The target is a CarD-like/TRCF RNAP-interacting domain-containing protein from Blautia, possibly a single domain of it. Its site centers on a strand running from Thr47 to Pro51. Nearby are a loop carrying Ile27, Arg28 and Gly29, further loops at Asn12 and Met56, and helices bearing Lys95 and Lys137. Every structure and outcome here is a computed prediction, and none has been measured in the laboratory.

The target sequence is: MFEKGACIVYGNTGVCRVEEIGPLSNIRGSHPGKIYYKLSPIRTGGTIYIPVDSDMFMRPVMTREEADALIWRMPKICERVCSSRDQRVLNEHYKASLRTHSCEELVRLIKSVYVKNRRLIKNGKKAGKTDLEYRKKAEMLLYEELGVALGIPFEEVKEYIVEQVKKMQKEL

The starting minibinder, 75 residues long, is: SDYPEPGDKVFILNVEVKGGDNIYDLTFEIIKRVDNTATVAVRDKDGELLMLFEIPDFDLVKESVDNTILDYESQ

The two are predicted to dock like this:
């Protein structure tokens, strides 16, 4: 059970802060003994009230130590490119990655789209719209969580990662 | 056209909505409106409240919400 003030990953909405924990009064379909998290998404605005025992995916934002470890592993994460021309197959490939709620899989998705797009451009083709939309979603989820874990503004996370990876490779 | 399958999760205005046992049985109701913020209740077929969410700046999105095609994502 999360505490007030905690940052959590809520499904594929992203990082939310637990603002309050308690019952809802005078709402049809809610009972006095039912307890909700009041969640505030940190980037998209709005408010969500969800039962504390809901089946929705919820986990704590990773620790700083876990974020550092992920960044260390990033060069070793292998892409998994999907080249299907069938949009249903392509969408399912990306949706499966997002359903893991794993930042390693978000990195894999981002790297996979990068590799695919480089190959398309070298062959005189354009980057696929579906690929770019899923990369954007994965980047938002990844950088949002890493930013919270590392204490870095969302907009600075990508360049921080690049700098950290360069430092590691220089030391090798 | 593609329809959501039972158990699918869908998005409304970037908020992920639980699909429950069968997404076709979910109801979405605007239960409250204070200034420009609307509160939406999501209930299952038995009327049990699954979640609430608040839509800020409702007047800016009202026409798109009235006939919104749900964005959804497989679980």
């Amino acid at each position: 059970m999360f505490e007030k003030g905690a940052c959590i990953v809520y499904g594929n909405t992203g990082v939310c802060r637990v603002e309050e924990i308690g019952p809802l009064s005078n709402i049809r379909g809610s009972h006095p003994g039912k307890i909700y998290y009041k969640l505030s998404p940190i980037r998209t605005g709005g408010t969500i009230y969800i039962p504390v025992d809901s089946d929705m995916f919820m986990r704590p934002v990773m620790t700083r130590e876990e974020a550092d470890a992920l960044i260390w592993r990033m060069p070793k994460i292998c892409e998994r490119v999907c080249s299907s021309r069938d949009q249903r197959v392509l969408n399912e490939h990306y949706k499966a990655s997002l359903r893991t709620h794993s930042c390693e899989e978000l990195v894999r998705l981002i790297k996979s789209v990068y590799v695919k797009n480089r190959r398309l451009i070298k062959n005189g083709k354009k980057a696929g719209k579906t690929d770019l939309e899923y990369r954007k979603k994965a980047e938002m989820l990844l950088y949002e969580e890493l930013g919270v874990a590392l204490g870095i503004p969302f907009e600075e996370v990508k360049e921080y990662i690049v700098e950290q990876v360069k430092k590691m490779q220089k030391e090798l | 056209s593609d329809y959501p399958e039972p158990g699918d999760k869908v998005f409304i205005l970037n908020v992920e909505v639980k699909g429950g046992d069968n997404i076709y049985d979910l109801t979405f109701e605007i239960i409250k409106r204070v200034d420009n913020t609307a509160t939406v209740a999501v209930r299952d077929k038995d009327g049990e409240l699954l979640m609430l969410f608040e839509i800020p700046d409702f007047d800016l999105v009202k026409e798109s919400v009235d006939n919104t095609i749900l964005d959804y994502e497989s679980q």

The binder's fourth strand lies along the target strand, with backbone hydrogen bonds from binder Leu52 to target Tyr49 and from binder Glu54 to target Thr47. Each candidate is built on, and compared with, the best design so far, called the template.

How is binding affected by Lys45→Glu + Met51→Leu? The binder's Lys45 is a loop residue with no lasting target contact, while its Met51 rests against target Ile50. Predicted binding falls sharply, and the template stays. The candidate cannot be placed on the target with confidence. Branched leucine may fit less easily than flexible methionine, or the charge reversal may be responsible, but the two cannot be separated.

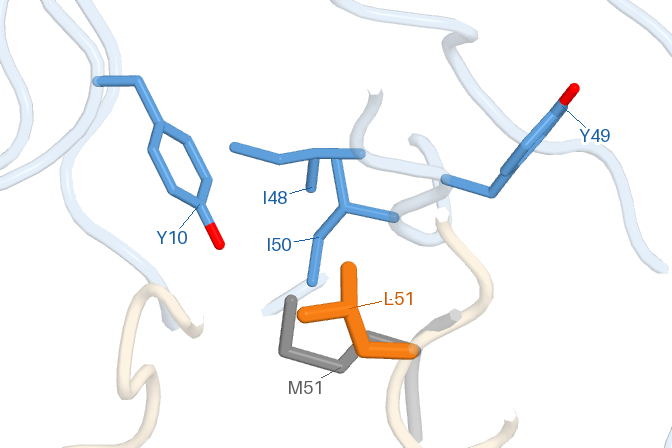
Met51→Leu, laid onto the template's pose near target Ile48, Tyr49 and Ile50, with the old side chain gray, the new one orange and target residues blue. Here and below, any dashes link polar atoms that lie close in one sampled model; only those that persist from model to model count as bonds in the text.

Can Leu49→Glu be made without losing binding? From a binder loop, Leu49 nestles against target Ile27, Gly29, Ser30 and Tyr36, and its backbone hydrogen-bonds to Gly29. No, binding is predicted to drop steeply, so the leucine stays. No reliable pose emerges. A carboxylate is probably costly to bury among these uncharged neighbors.

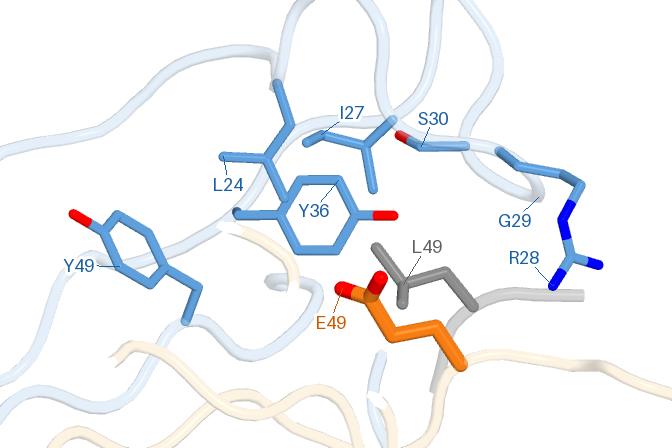
Leu49→Glu, laid onto the template's pose near target Ile27, Gly29, Ser30 and Tyr36.

What is the expected effect of Leu49→Tyr, which gives that same spot beside target Ile27 and Gly29 an aromatic ring? It is expected to diminish binding greatly, and the template is unchanged. The placement is again uncertain. Tyrosine carries no charge, which suggests that size and shape matter here too.

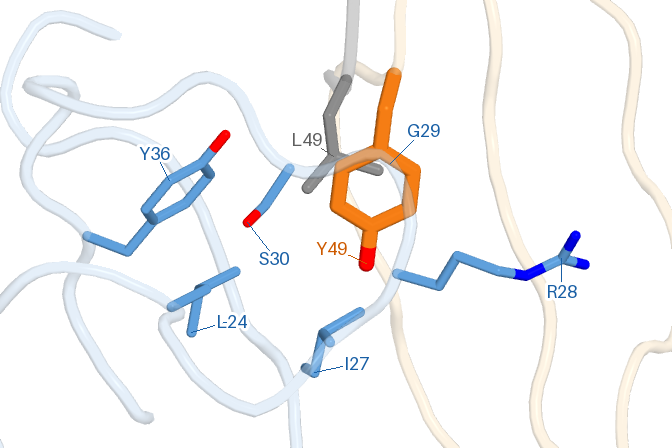
Leu49→Tyr with target Ile27, Gly29, Ser30 and Tyr36.

How does binding respond to Glu54→Asp? Besides its backbone pairing, the binder's Glu54 makes another hydrogen bond to target Thr47 and lies against Thr47 and Tyr49. The predicted response is negative, and glutamate is kept. The candidate has no dependable pose. Aspartate preserves the charge but is one carbon shorter and less suited to strands, so reach or backbone preference may be the issue.

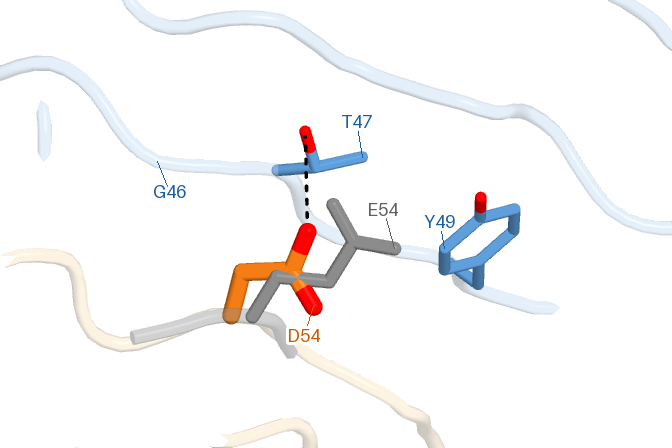
Glu54→Asp with target Gly46, Thr47 and Tyr49.

Is Leu52→Phe safe for binding? The binder's Leu52 sits in the paired strand, touching target Leu24 and Tyr49. Yes, predicted binding improves, and this candidate becomes the template. Phenylalanine keeps both contacts and the backbone bond, and also reaches target Ile27, so the larger ring seems to fill this hydrophobic patch more fully. The pose shifts as well: binder Leu70 and Asp71 arrive at the target's Gly11–Asn12 loop as binder Glu16 leaves it.

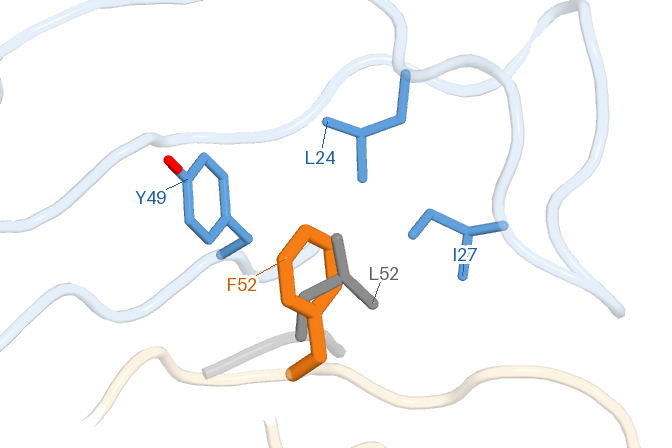
Leu52→Phe with target Leu24, Ile27 and Tyr49.

What should be expected from Phe53→Ile? The binder's Phe53, next along the strand, leans on target Ile48. Binding is expected to weaken severely, and the replacement is dropped. No trustworthy pose is found. Isoleucine is hydrophobic too, but it branches right beside the backbone, and that shape may fit poorly against Ile48.

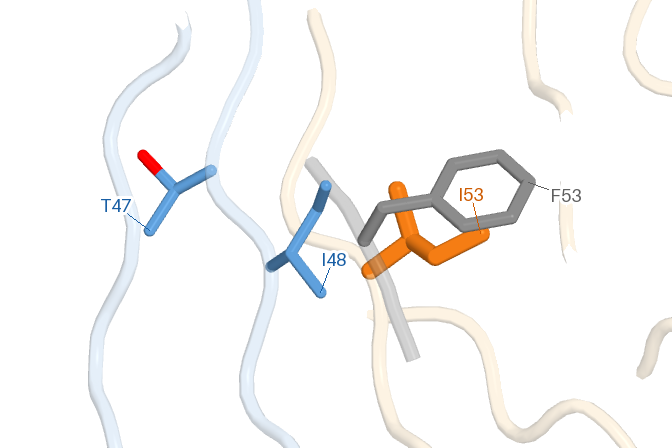
Phe53→Ile with target Thr47 and Ile48.

What does Gln75→Leu do to binding? Gln75 is the binder's last residue and touches target Met56. The predicted effect is strongly negative, so the template stands. The pose becomes uncertain. Leucine might seem a natural partner for methionine, but an exposed chain end may prefer a polar residue; the one contact does not explain so large a loss.

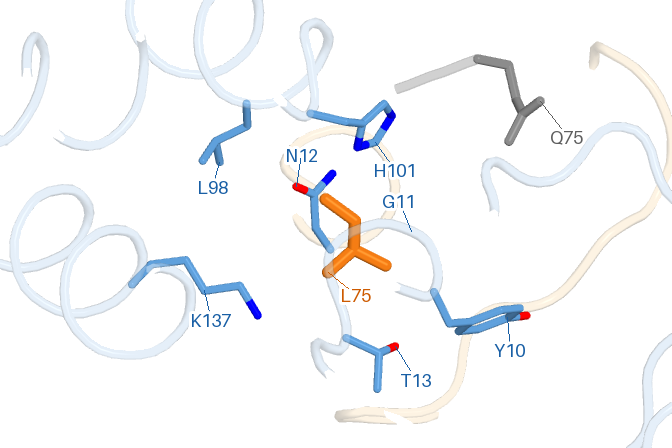
Gln75→Leu, laid onto the template's pose near target Tyr10, Asn12, Leu98 and His101.

Can the binder take Glu54→Tyr and keep its hold? In this template, binder Glu54 pairs with the backbone of target Thr47 and lies against Tyr49. No, predicted binding drops a long way, and Glu54 remains. The candidate lacks a credible pose. With shorter aspartate also disfavored, the position may need glutamate's particular combination of length, flexibility and polarity.

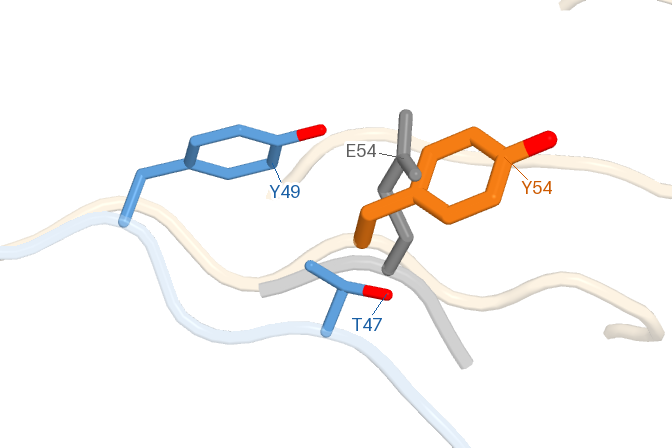
Glu54→Tyr with target Thr47 and Tyr49.

What is the likely effect of Phe53→Gln, which exchanges the binder's ring on target Ile48 for an amide? It is expected to enhance binding, and the candidate becomes the template. Glutamine still rests on Ile48, so the contacts do not explain the gain. The position evidently needs no ring in these predictions, and glutamine, like phenylalanine, lacks isoleucine's branch next to the backbone.

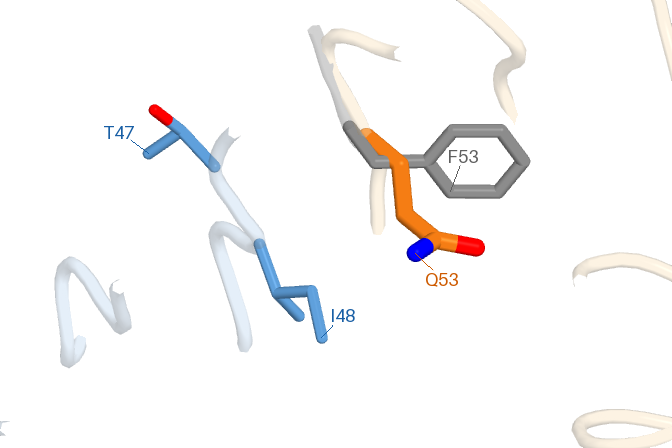
Phe53→Gln with target Thr47 and Ile48.

How is binding affected by Gln75→Leu on this new template, where the binder's terminal glutamine touches target Asp55? Very negatively, by prediction, and glutamine is retained. Once more the pose is unresolved. The same result on two templates supports a preference for a polar end, and leucine has no way to hydrogen-bond through its side chain near an aspartate.

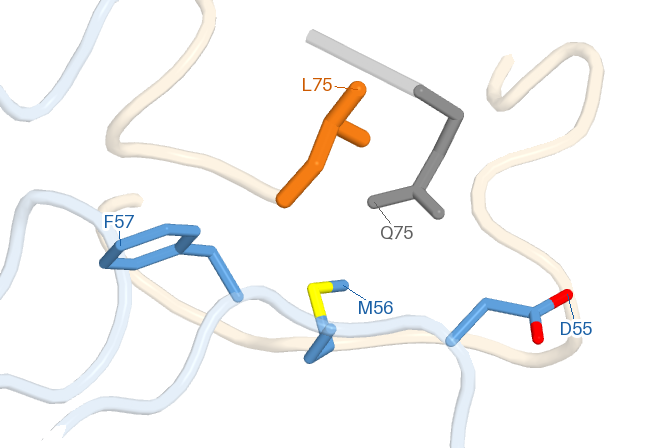
Gln75→Leu, laid onto the template's pose near target Asp55, Met56 and Phe57.

Can Ser1→Asn go in without a cost? The binder's first residue has no persistent contact with the target. No, the predicted cost is large, and Ser1 stays. Asparagine makes no lasting contact either, yet the pose moves. Binder Glu16 and Lys18 gain contacts with target Asn12 and Asp55, while binder Leu49 loses its packing on Gly29 and binder Pro56 leaves Gly45 and Gly46. Nothing local accounts for the shift.

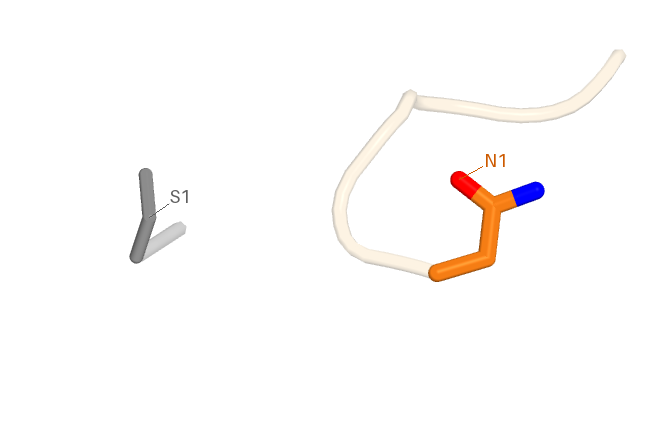
Ser1→Asn, with the old binder laid onto the new pose and no target residue near enough to draw.

What effect is expected from Gln53→Trp, where the binder's glutamine lies on target Ile48? Binding is expected to strengthen, making this the new template. Tryptophan keeps the Ile48 contact. Elsewhere, binder Met51 reaches target Met56, binder Leu60 meets target Thr44, and binder Glu63 forms a salt bridge with target Lys137. A few contacts lapse, including a salt bridge from binder Glu73 to target Lys95. The gain may come from this resettling more than from the ring's size.

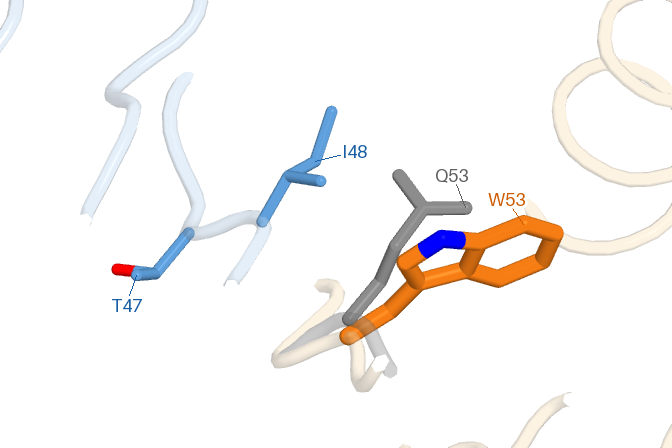
Gln53→Trp with target Thr47 and Ile48.

How does binding fare with Tyr24→Phe + Val34→Pro? Neither binder residue, one in the second strand and one in a loop, keeps in touch with the target. It fares better in the prediction, and both replacements enter the template. The new residues also stay off the target, but binder Asp2 now lies against target Ile27 and Arg28 and hydrogen-bonds to the Arg28 backbone, while Glu63's salt bridge and some Asp71 contacts are lost. An indirect effect on the binder's fold is plausible, though neither replacement can be credited alone.

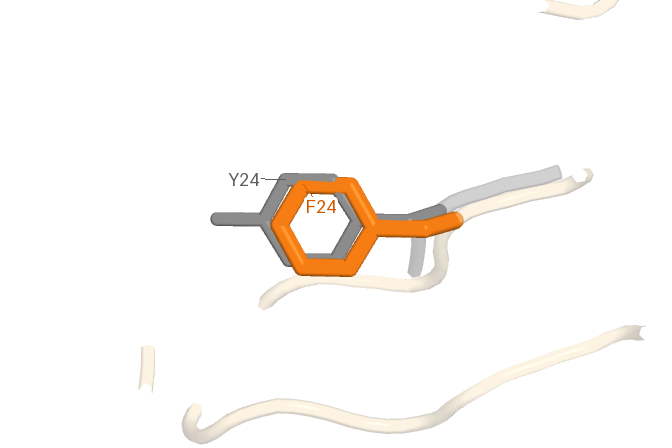
Tyr24→Phe, with no target residue near enough to draw.

Would binding survive Asp2→Gly + Glu54→Ile intact? The binder's Asp2 touches target Ile27 and forms a salt bridge and a hydrogen bond with Arg28, while its Glu54 lies on target Thr47 and Tyr49. No, binding is predicted to drop, and the template holds. Glycine loses all of Asp2's contacts, and isoleucine keeps only the backbone bond to Thr47. Binder Leu49 also parts from target Gly29. Despite some gains elsewhere, the grip on both loop and strand seems looser, and either replacement could be responsible.

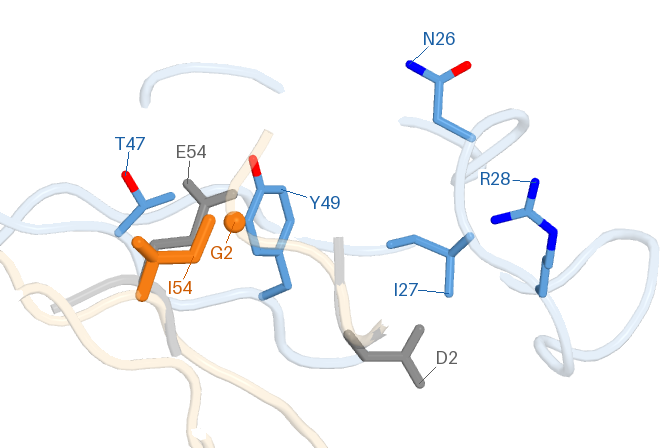
Asp2→Gly + Glu54→Ile with target Ile27, Arg28, Thr47 and Tyr49.

What is the expected effect of Pro56→Thr? The binder's Pro56, just past the paired strand, rests on target Gly45 and Gly46. Essentially no effect is expected, so the template keeps proline. Threonine gives up that packing but hydrogen-bonds to the backbone of target Thr44, and binder Glu63 regains its salt bridge with target Lys137. The gains and losses appear to balance.

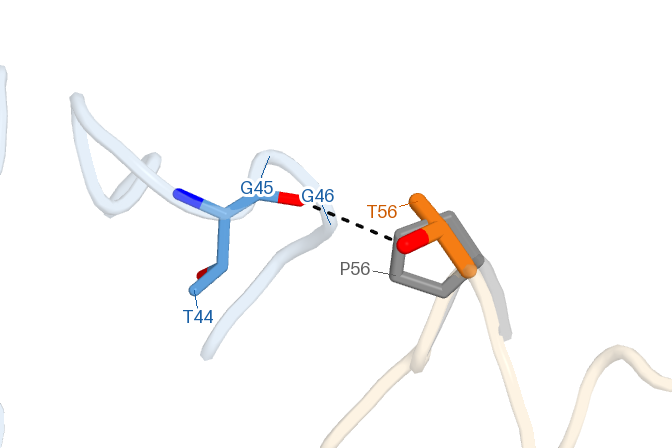
Pro56→Thr with target Thr44, Gly45 and Gly46.

How is binding affected by Leu49→Ser + Leu70→Thr? The binder's Leu49 lies against target Ile27, Gly29 and Ser30, and its helical Leu70 against target Asn12, Lys95 and Leu98. Predicted binding suffers badly, and both leucines stay. Serine holds no lasting contact, threonine only grazes Asn12, and the pose shifts, taking binder Asp2 away from target Arg28. Shrinking two hydrophobic anchors probably removes too much packing, though their shares are unknown.

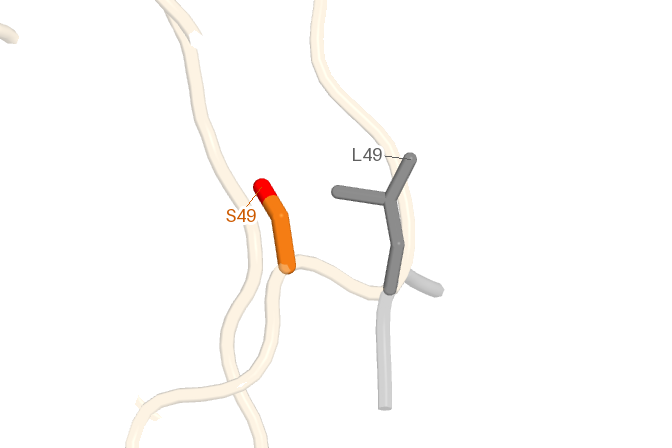
Leu49→Ser, with the old binder laid onto the new pose and no target residue near enough to draw.

Can Trp53→Leu be made without giving up binding? In this template, the binder's Trp53 touches target Thr13 and Ile48. Yes, predicted binding holds about steady, and with no clear gain tryptophan is kept. Leucine retains Ile48 but not Thr13; binder Met51 and Gln75 lose target Met56, and binder Glu54 gains a hydrogen bond to target Thr47. Since leucine is tolerated where isoleucine was not, albeit on another template, the position of the branch seems to matter more than bulk.

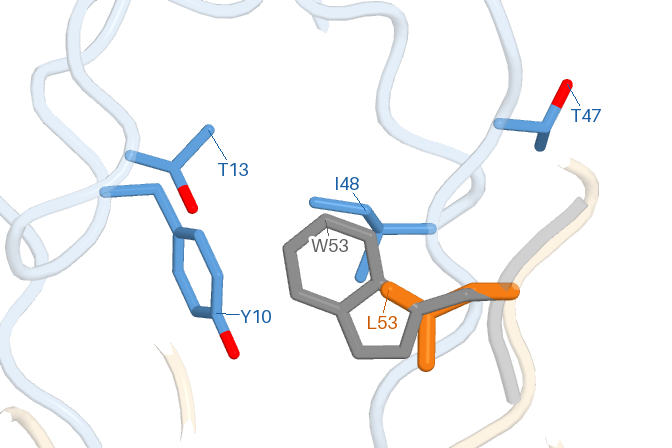
Trp53→Leu with target Tyr10, Thr13, Thr47 and Ile48.

The best design overall carries Tyr24→Phe + Val34→Pro + Leu52→Phe + Phe53→Trp. It is predicted to bind far better than the start, with a confidently modelled interface.

Its sequence is: SDYPEPGDKVFILNVEVKGGDNIFDLTFEIIKRPDNTATVAVRDKDGELLMFWEIPDFDLVKESVDNTILDYESQ

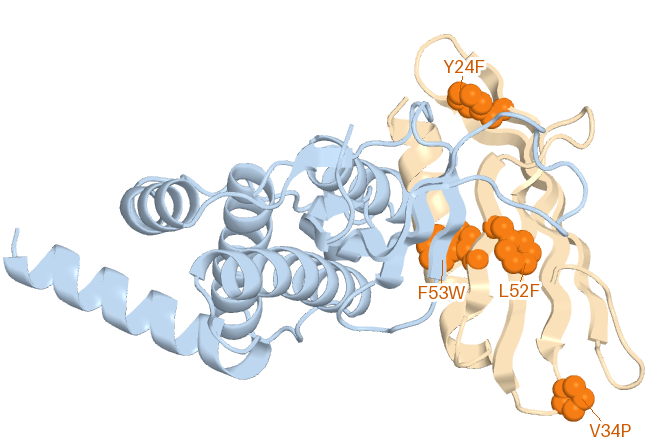
The whole final complex, with the target pale blue, the binder pale orange and the side chains that differ from the start as orange spheres.

The predictions favor a binder that pairs its backbone with target Thr47 and Tyr49 and dresses that strand with well-fitted side chains. Binder position 52 does better with phenylalanine than leucine against target Ile27 and Tyr49. Position 53, over target Ile48, accepts tryptophan, leucine or glutamine, while position 54 prefers glutamate. Position 56 can either pack with proline or hydrogen-bond with threonine.

On one flank, the modelled interface holds the target's Ile27–Ser30 loop with leucine at binder position 49 and meets target Arg28 with the binder's acidic Asp2 and Glu29. On the other, binder Leu70 covers target Asn12, Lys95 and Leu98, binder Asp71 hydrogen-bonds to Asn12, and binder Gln75 reaches target Asp55 and Met56.

The predictions argue against glutamate or tyrosine at binder position 49, isoleucine at 53, aspartate or tyrosine at 54, leucine at 75, and shrinking Leu49 and Leu70 together. They also counsel care away from the interface, where replacements that touch nothing can move predicted binding in either direction.